# Minibinder design against a Spirabiliibacterium UPF0149 family protein

Target sequence: MLTDKEYLSLEQELSKNNIEVSPAELHGFLSGLVCGDFKEQFEPLVAQMYSNGSGNGMPKFVMQQVLRMLAHIREEIANKPFEEFQLWLKPGDAYVRARSTFAWSATFLLGIGFAQRDLAMHGEPIQNALQDLAQIAGTEVYPEADPEEEVEMIMTNVENYLRELVAFFYDCYHSDDTTQKVVH

Starting binder: MRPADHPEVAELLQEVMEMIDEVMEEDDESDDDELIKAMGKIAYEFLVSLKEFKEERRRAAEEARR

Here is the predicted structure of the unmutated complex.
């Protein structure tokens, strides 16, 4: 289980190194790579992202957290019903959680795209799911216009839908009869 | 809460996928370190651009309320 305390610790370490990536964004991206069956090594990819932000080599602590996230994502998908998949989101009130969820959705979409390139050539159910992810990713909440109770209710539904999409994309790209994802 | 009417996220992702496809067309090898480096740069730039886009939208919404 990925904890709130671990979230805040990683966030602080990334911030100290001027990395404009949150733990939720990392978790979403890695989840997308796993669901999309990314065939390359994840570690060099994330290390390169870090280097582009910091100009320095990736700290051991950050890489350990990346490896821990990957192991946890894979274990949950393999061993838990989809309703129990953990979205690792910034702890806070409904607005903080919502913004973290939107960021998670954006990087999940990116991770699938990196793994499965030529997404426009995929079937209509996949295209509809990608559109839903993009809409969630572009959503904003405004405390002066959006009552907290409404945000909390809506975000519960959005989070459940995202868990469903994790299972959906994983099944799309890990089936025994999976054909080439890039089909003309 | 305002569900997005923001095609910009989808457009930004599409641009990212096109850049990756261009790098892949130059690839003569199955395990290209240059591909991983290019992908890492693109991923980071996407995240920074998305953050800047959302910040700009927030500022514009705040100005419109004045």
């Amino acid at each position: 289980m990925l904890t709130d305390k671990e979230y805040l610790s990683l966030e602080q370490e990334l911030s100290k190194n001027n990395i404009e990536v949150s733990p939720a964004e990392l978790h979403g991206f890695l989840s997308g790579l796993v669901c999309g069956d990314f065939k390359e090594q994840f570690e060099p990819l994330v290390a390169q992202m870090y280097s582009n932000g910091s100009g320095n080599g990736m700290p051991k602590f950050v890489m350990q957290q990346v490896l821990r996230m990957l192991a946890h994502i894979r274990e949950e998908i393999a061993n838990k019903p989809f309703e129990e998949f953990q979205l690792w989101l910034k702890p806070g009130d409904a607005y903080v959680r919502a913004r973290s969820t939107f960021a998670w959705s954006a990087t999940f979409l990116l991770g699938i795209g990196f793994a499965q390139r030529d997404l426009a050539m995929h079937g209509e159910p996949i295209q509809n799911a990608l559109q839903d992810l993009a809409q969630i990713a572009g959503t904003e909440v405004y405390p002066e216009a959006d009552p907290e109770e409404e945000v909390e209710m809506i975000m519960t539904n959005v989070e459940n839908y995202l868990r469903e999409l994790v299972a959906f994309f994983y099944d799309c790209y890990h089936s025994d009869d999976t054909t080439q994802k890039v089909v003309h | 809460m305002r569900p997005a009417d923001h095609p910009e996220v989808a457009e930004l992702l599409q641009e990212v996928m096109e850049m990756i496809d261009e790098v892949m067309e130059e690839d003569d090898e199955s395990d290209d370190d240059e591909l991983i480096k290019a992908m890492g740069k693109i991923a980071y730039e996407f995240l920074v651009s998305l953050k800047e886009f959302k910040e700009e939208r927030r500022r514009a919404a705040e100005e419109a309320r004045r």

No experimental measurements were used; all structures and binding effects here are computational predictions.

## 1. M1->L/V16->A/M39->L

The binder was changed by M1->L/V16->A/M39->L, and predicted binding improved. In the N-terminal loop, L1 kept methionine's contacts with target F102, V141, I154 and M155 and its backbone hydrogen bond to D146, but lost T139 and V151. A16 in helix 1 remained peripheral, while L39 in helix 2 still lay against target F38 and F114. Binder L35 newly reached target E40. These shifts did not clearly explain the gain, and the variant became the incumbent.

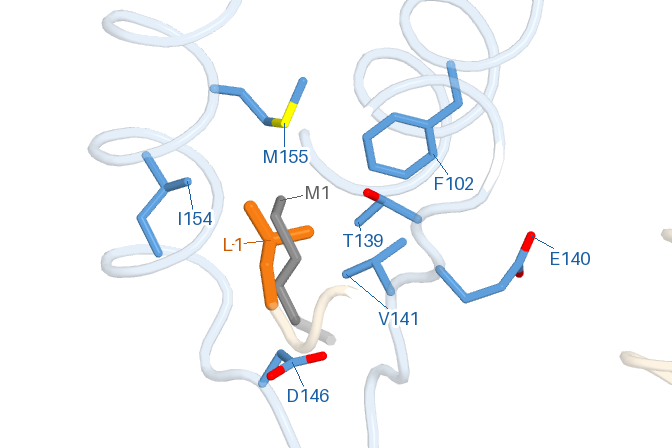
M1->L near target F102, V141, I154 and M155, with the old side chain gray, the new one orange and target residues blue. These views use one predicted model apiece and draw its polar contacts as dashes; the description keeps to bonds found in a majority of the models.

## 2. A43->G/L47->F/L50->T

A43->G/L47->F/L50->T greatly weakened the predicted interaction, leaving no reliable binding mode. Along helix 2, A43 had rested on target M49 and F114, L47 had met V21, and L50 had grazed A106. Glycine and threonine may have destabilized the helix, or phenylalanine may have crowded the interface.

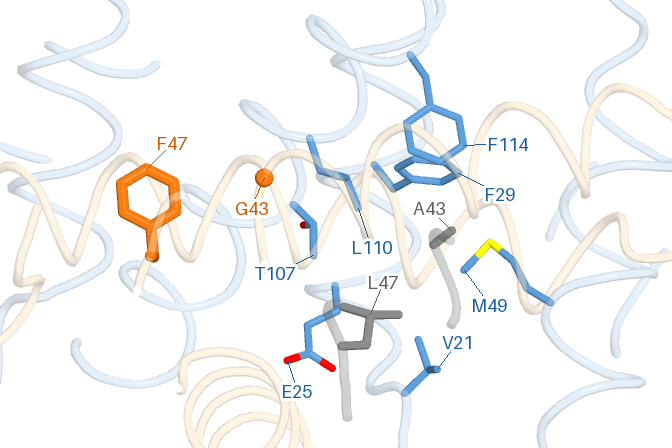
L47->F and A43->G, laid onto the earlier pose, near target V21, M49 and F114.

## 3. K37->Y/G40->Y/Y44->L

What K37->Y/G40->Y/Y44->L did to predicted binding was weaken it severely. In the incumbent, K37 contacted target Q48, the G40 backbone hydrogen-bonded to N52, and Y44 covered N52 and G53. The variant could not be placed confidently. A ring may not have fitted where glycine approached the target, and leucine could not replace tyrosine's flat surface.

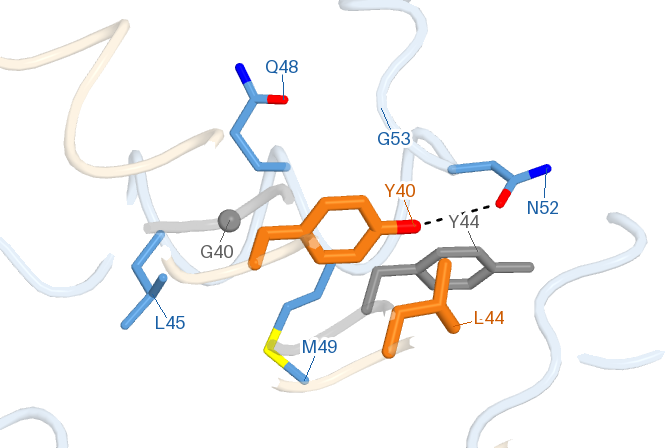
G40->Y and Y44->L near target Q48, N52 and G53.

## 4. A4->R/L13->R/D32->Q/F46->Y

Where A4->R/L13->R/D32->Q/F46->Y was made, predicted affinity fell sharply and the pose became uncertain. Binder A4 had only brushed target G138, and D32 had sat near the like-charged E40. Binder L13 had contacted target L109 and L110, with F46 also on L110. Bringing a charge and a hydroxyl to these leucines plausibly outweighed any relief of repulsion.

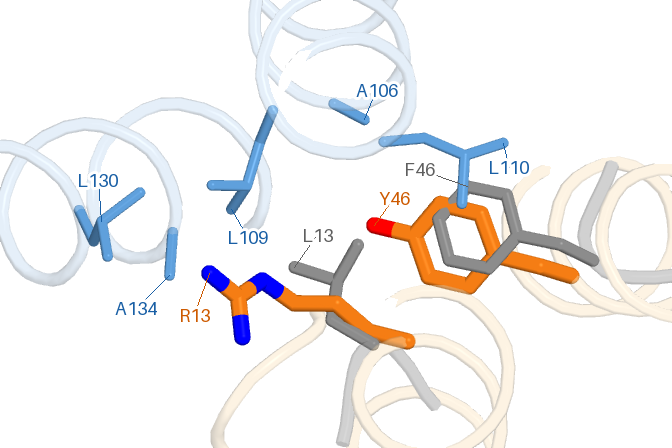
L13->R and F46->Y, laid onto the earlier pose, near target L109 and L110.

## 5. H6->I/L13->N/L39->M/Y44->L

With H6->I/L13->N/L39->M/Y44->L, the binder was predicted to hold the target far less firmly, in no dependable orientation. H6 had made no stable contact, and M39 merely restored the starting residue. The likelier causes were polar N13 facing target L109 and L110, and removal of the Y44 ring from target N52 and G53.

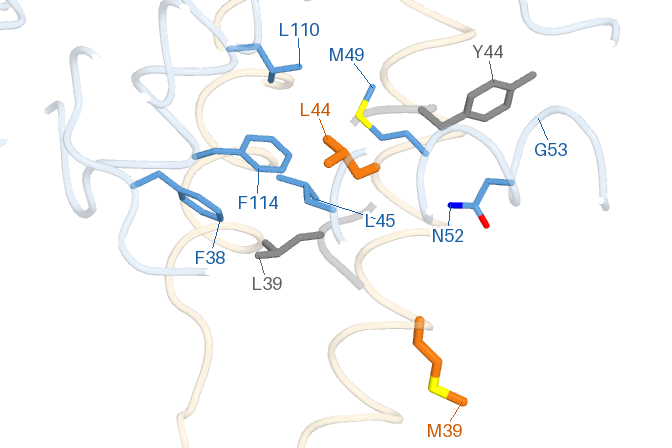
L39->M and Y44->L, laid onto the earlier pose, near target F38, N52, G53 and F114.

## 6. R2->K/I36->Y

The binder received R2->K/I36->Y, and stronger predicted binding followed. K2 gave up arginine's salt bridge to target D146 and only skimmed T139. Y36 kept isoleucine's contacts with target P44 and L45, extended to E40 and Q41, and hydrogen-bonded to the Q41 backbone. Binder D32 also ceased to sit near target E40, though M24 and L35 lost contacts. Tyrosine's reach was the likelier benefit, and both substitutions were carried forward.

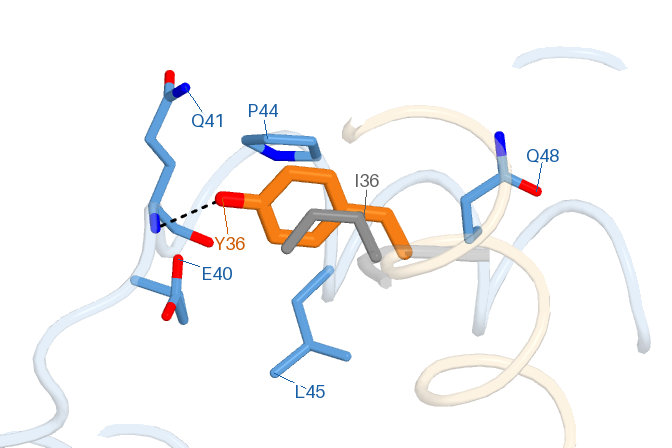
I36->Y near target E40, Q41, P44 and L45.

## 7. A16->G/K37->R/F46->Y

A16->G/K37->R/F46->Y sharply weakened the modelled interaction, and no trustworthy complex emerged. Binder A16 had grazed target L110, K37 had contacted Q48, and F46 had lain against A106 and L110. Both variants containing Y46 fared badly, suggesting that this nonpolar site disfavored a hydroxyl, although glycine could also have loosened helix 1.

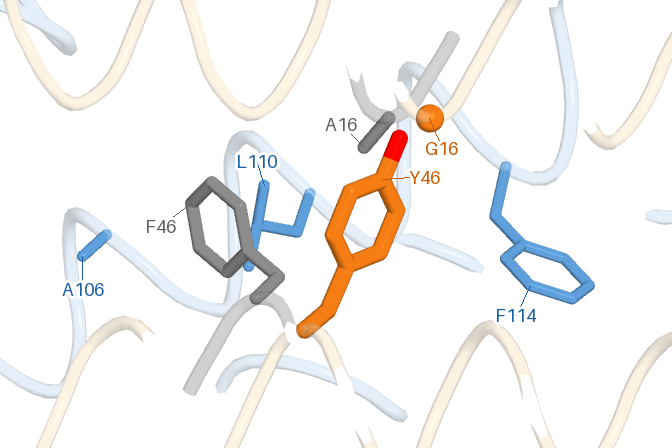
F46->Y and A16->G near target A106, L110 and F114.

## 8. R58->L/A61->L

The effect of R58->L/A61->L was to weaken predicted binding. Late in helix 2, R58 had formed a salt bridge with target E140 despite the nearby positive R99. Both leucines settled on target Y142, which A61 already contacted. Binder Y44 and L47 also lost target G53 and V21, respectively. The added nonpolar surface apparently did not repay these losses.

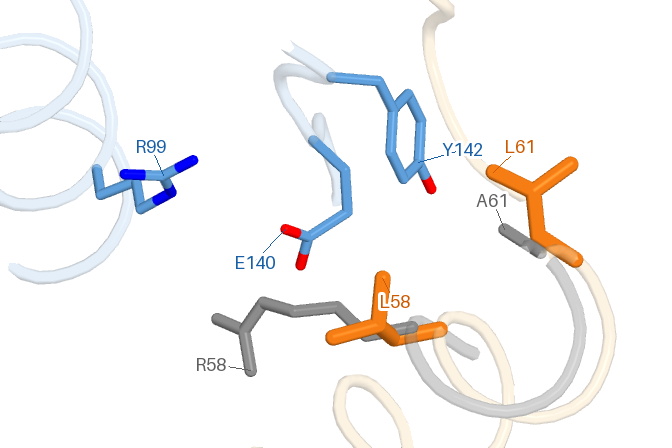
R58->L and A61->L near target R99, E140 and Y142.

## 9. L39->E/K41->R/K51->E/K54->D

Under L39->E/K41->R/K51->E/K54->D, predicted affinity dropped steeply, with no credible pose. Binder L39 had contacted target F114, and K41 had met N52. K51 had paired with target E25 and bonded to the E20 backbone, while K54 had bonded to the A137 and T139 backbones. Carboxylates could not donate those hydrogen bonds and were probably unwelcome beside both the target's glutamates and its F114 ring.

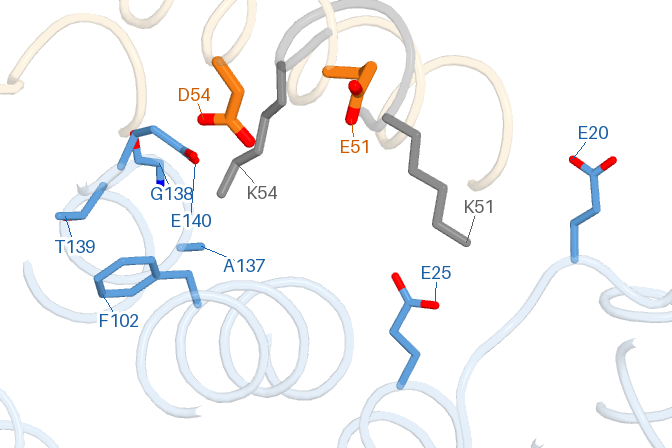
K54->D and K51->E near target E20, E25, A137 and T139.

## 10. I20->V

With I20->V, the binder held the target about as firmly in the model. The shorter side chain in helix 1 still reached target F114, and binder M24 regained target R117. Isoleucine's extra carbon appeared dispensable, but the incumbent stood.

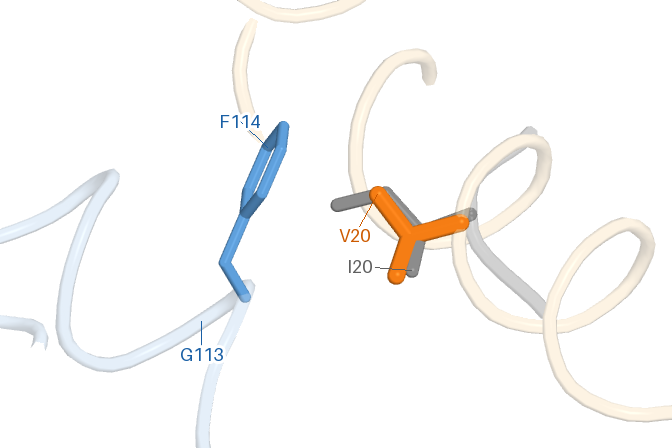
I20->V near target G113 and F114.

## 11. L47->I

The binder was changed by L47->I alone, and predicted binding was enhanced. Isoleucine touched the same target residues as leucine, V21 and T107. Nearby, binder Y44 gained a hydrogen bond to the target E20 backbone and V48 contacted E20; farther off, M24 met target R117. The different branching may have seated helix 2 better. This became the incumbent.

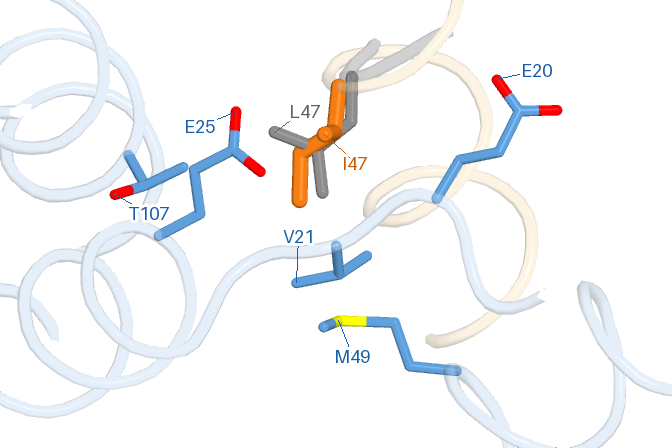
L47->I near target E20, V21 and T107.

## 12. D27->K/L50->Y

D27->K/L50->Y strengthened the predicted interaction. D27 in helix 1 had lacked a consistent partner, whereas K27 formed a salt bridge with target E40. L50 had scarcely reached target A106, whereas Y50 lay against A103, A106 and A137 and hydrogen-bonded to the F102 and A137 backbones. Those small alanines seemed to leave room for a ring. Either substitution could have driven the gain, and both were kept.

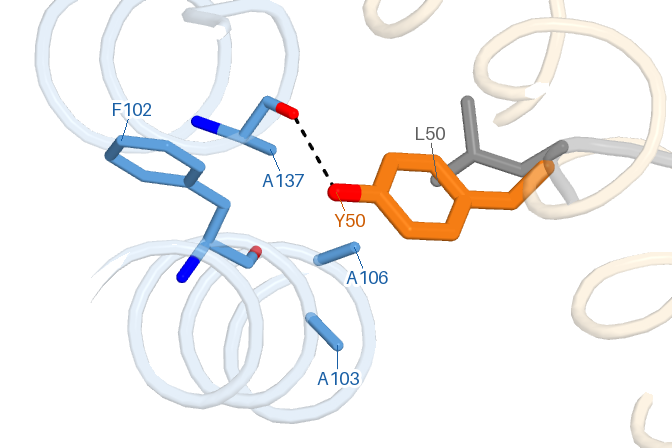
L50->Y near target F102, A103, A106 and A137.

## 13. L13->A/M17->W/G40->A/K54->M

What L13->A/M17->W/G40->A/K54->M did to predicted binding was leave it roughly as it was. W17 added target L109 and L130 to methionine's G113 and L119 but dropped a backbone bond to R117. A40 sat closer against target Q48 and M49. A13 lost target L110, and M54 exchanged lysine's hydrogen bonds and E140 salt bridge for simple contact with G138 and E140. Gains and losses may have cancelled, and nothing was adopted.

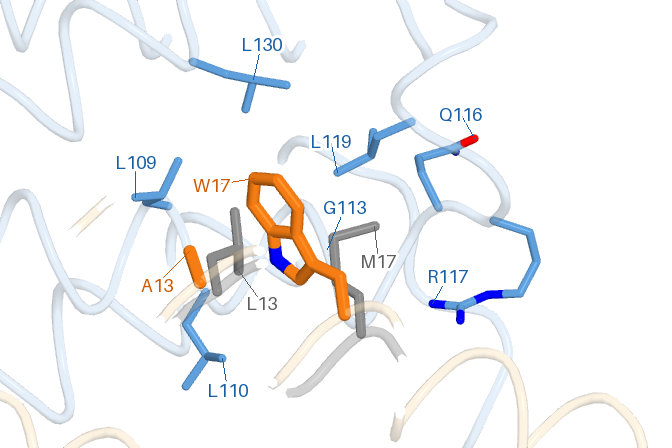
M17->W and L13->A near target L109, L110, L119 and L130.

## 14. L1->M/P3->N/H6->G/M17->W

Where L1->M/P3->N/H6->G/M17->W was made, predicted affinity climbed. In the incumbent, L1, P3 and H6 had no persistent contacts. The restored M1 settled among target F102, T139, V141, V151 and I154 and bonded to D146 through its backbone. N3 met target T139, G6 skimmed A134, Q135 and G138, and binder K2 and D5 formed backbone hydrogen bonds with target E140 and G138.

W17 again added target L109 and L130, now also bonding to the L109 backbone. Both the seated N-terminus and the tryptophan may have contributed, and all four substitutions entered the incumbent.

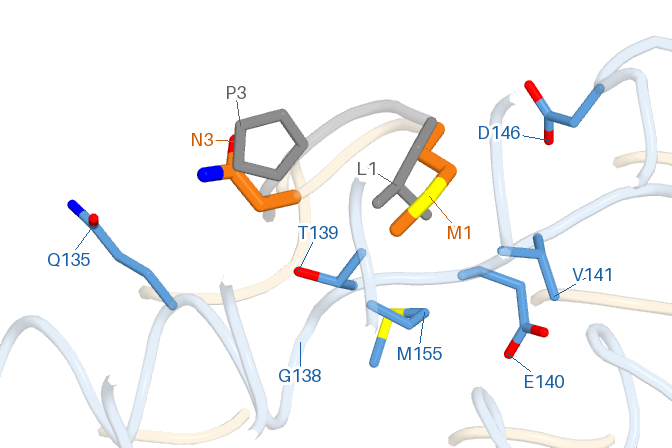
L1->M and P3->N near target T139, E140, V141 and D146.

## 15. G40->A

With G40->A, the binder was predicted to hold the target about as firmly. Alanine turned glycine's glancing approach to target Q48 and M49 into close contact, but binder K41 and I42 lost target N52 and F114, respectively. The methyl group fitted without evident benefit, and G40 stayed.

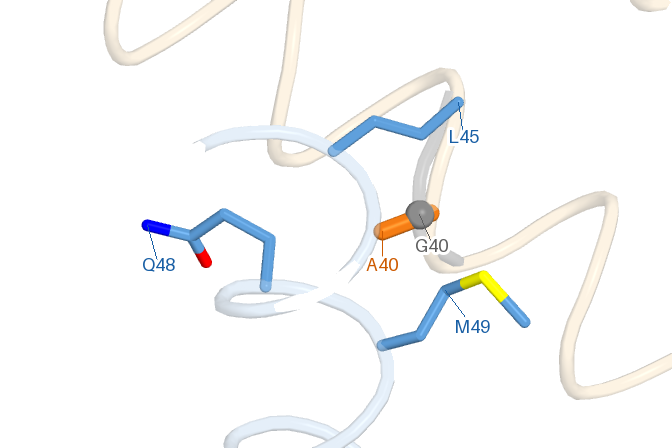
G40->A near target L45, Q48 and M49.

## 16. A10->W/G40->A

The binder received A10->W/G40->A, with no net effect on predicted binding. In helix 1, A10 had barely reached target A134, whereas W10 covered L130, Q131 and A134. A40 behaved as before, and binder L13 lost target L110. The tryptophan appeared to redistribute contact rather than improve it, so the incumbent remained.

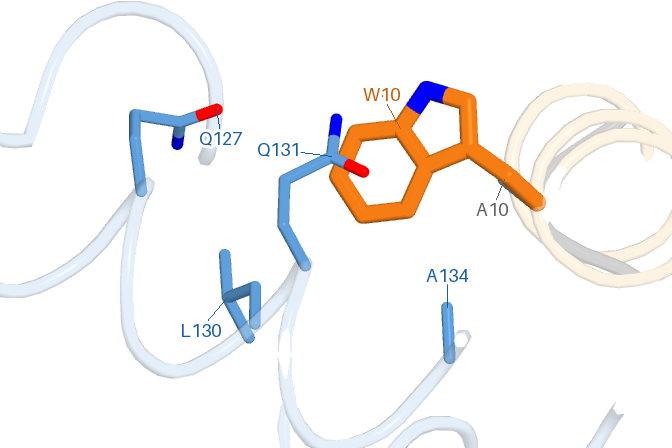
A10->W near target L130, Q131 and A134.

## 17. A10->W/I20->A

A10->W/I20->A left the predicted interaction essentially unchanged. W10 made the same contacts, but binder W17 lost target L130, suggesting that the two rings competed for it. A20 kept target F114 and gave up G113. Neither substitution was retained.

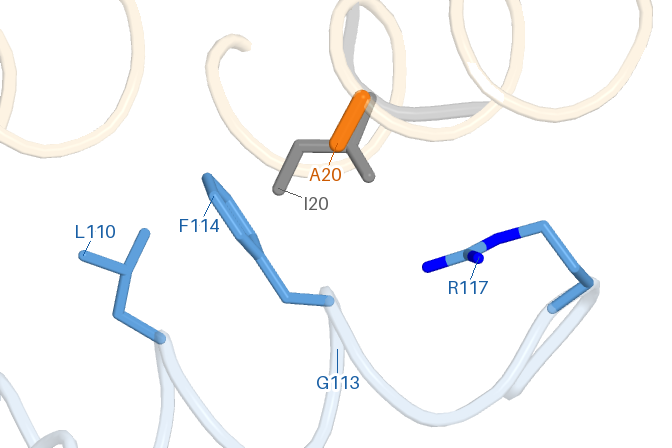
I20->A near target G113 and F114.

## The resulting design

Variant 14 was the best overall, with a confidently modelled interface and far stronger predicted binding than the starting design.

Final binder: MKNADGPEVAELLQEAWEMIDEVMEEKDESDDDELYKALGKIAYEFIVSYKEFKEERRRAAEEARR

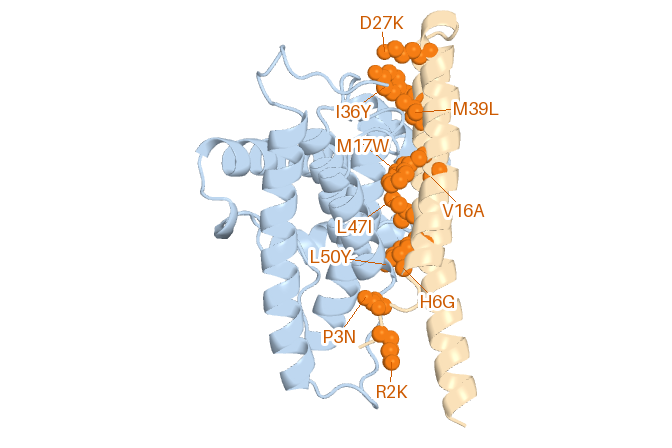
The final complex, with the target pale blue, the binder pale orange and side chains that differ from the start as orange spheres.

The predictions favored a nonpolar center, with binder L13, W17, L39, A43 and F46 covering target A106, L109, L110, F114 and L130. They preferred isoleucine to leucine at binder position 47, against target V21 and T107. Binder positions 10, 20 and 40 tolerated the size changes tried in variants 10 and 15 to 17 without a gain.

Around that center, they favored side chains that combined packing with hydrogen bonds to the target backbone: W17, Y36, Y44 and Y50. Binder K27, K51, K54 and R58 complemented target E40, E25 and E140. The N-terminal loop added backbone bonds along target G138 to D146, with M1 in a hydrophobic patch, although leucine had also occupied it.

The predictions argued against polar or charged residues at binder positions 13, 39 and 46, a bulky residue at 40, loss of the ring at 44, acids at 51 and 54, and leucines at 58 and 61. Each warning came from combined substitutions, so these are suspected liabilities rather than isolated causes.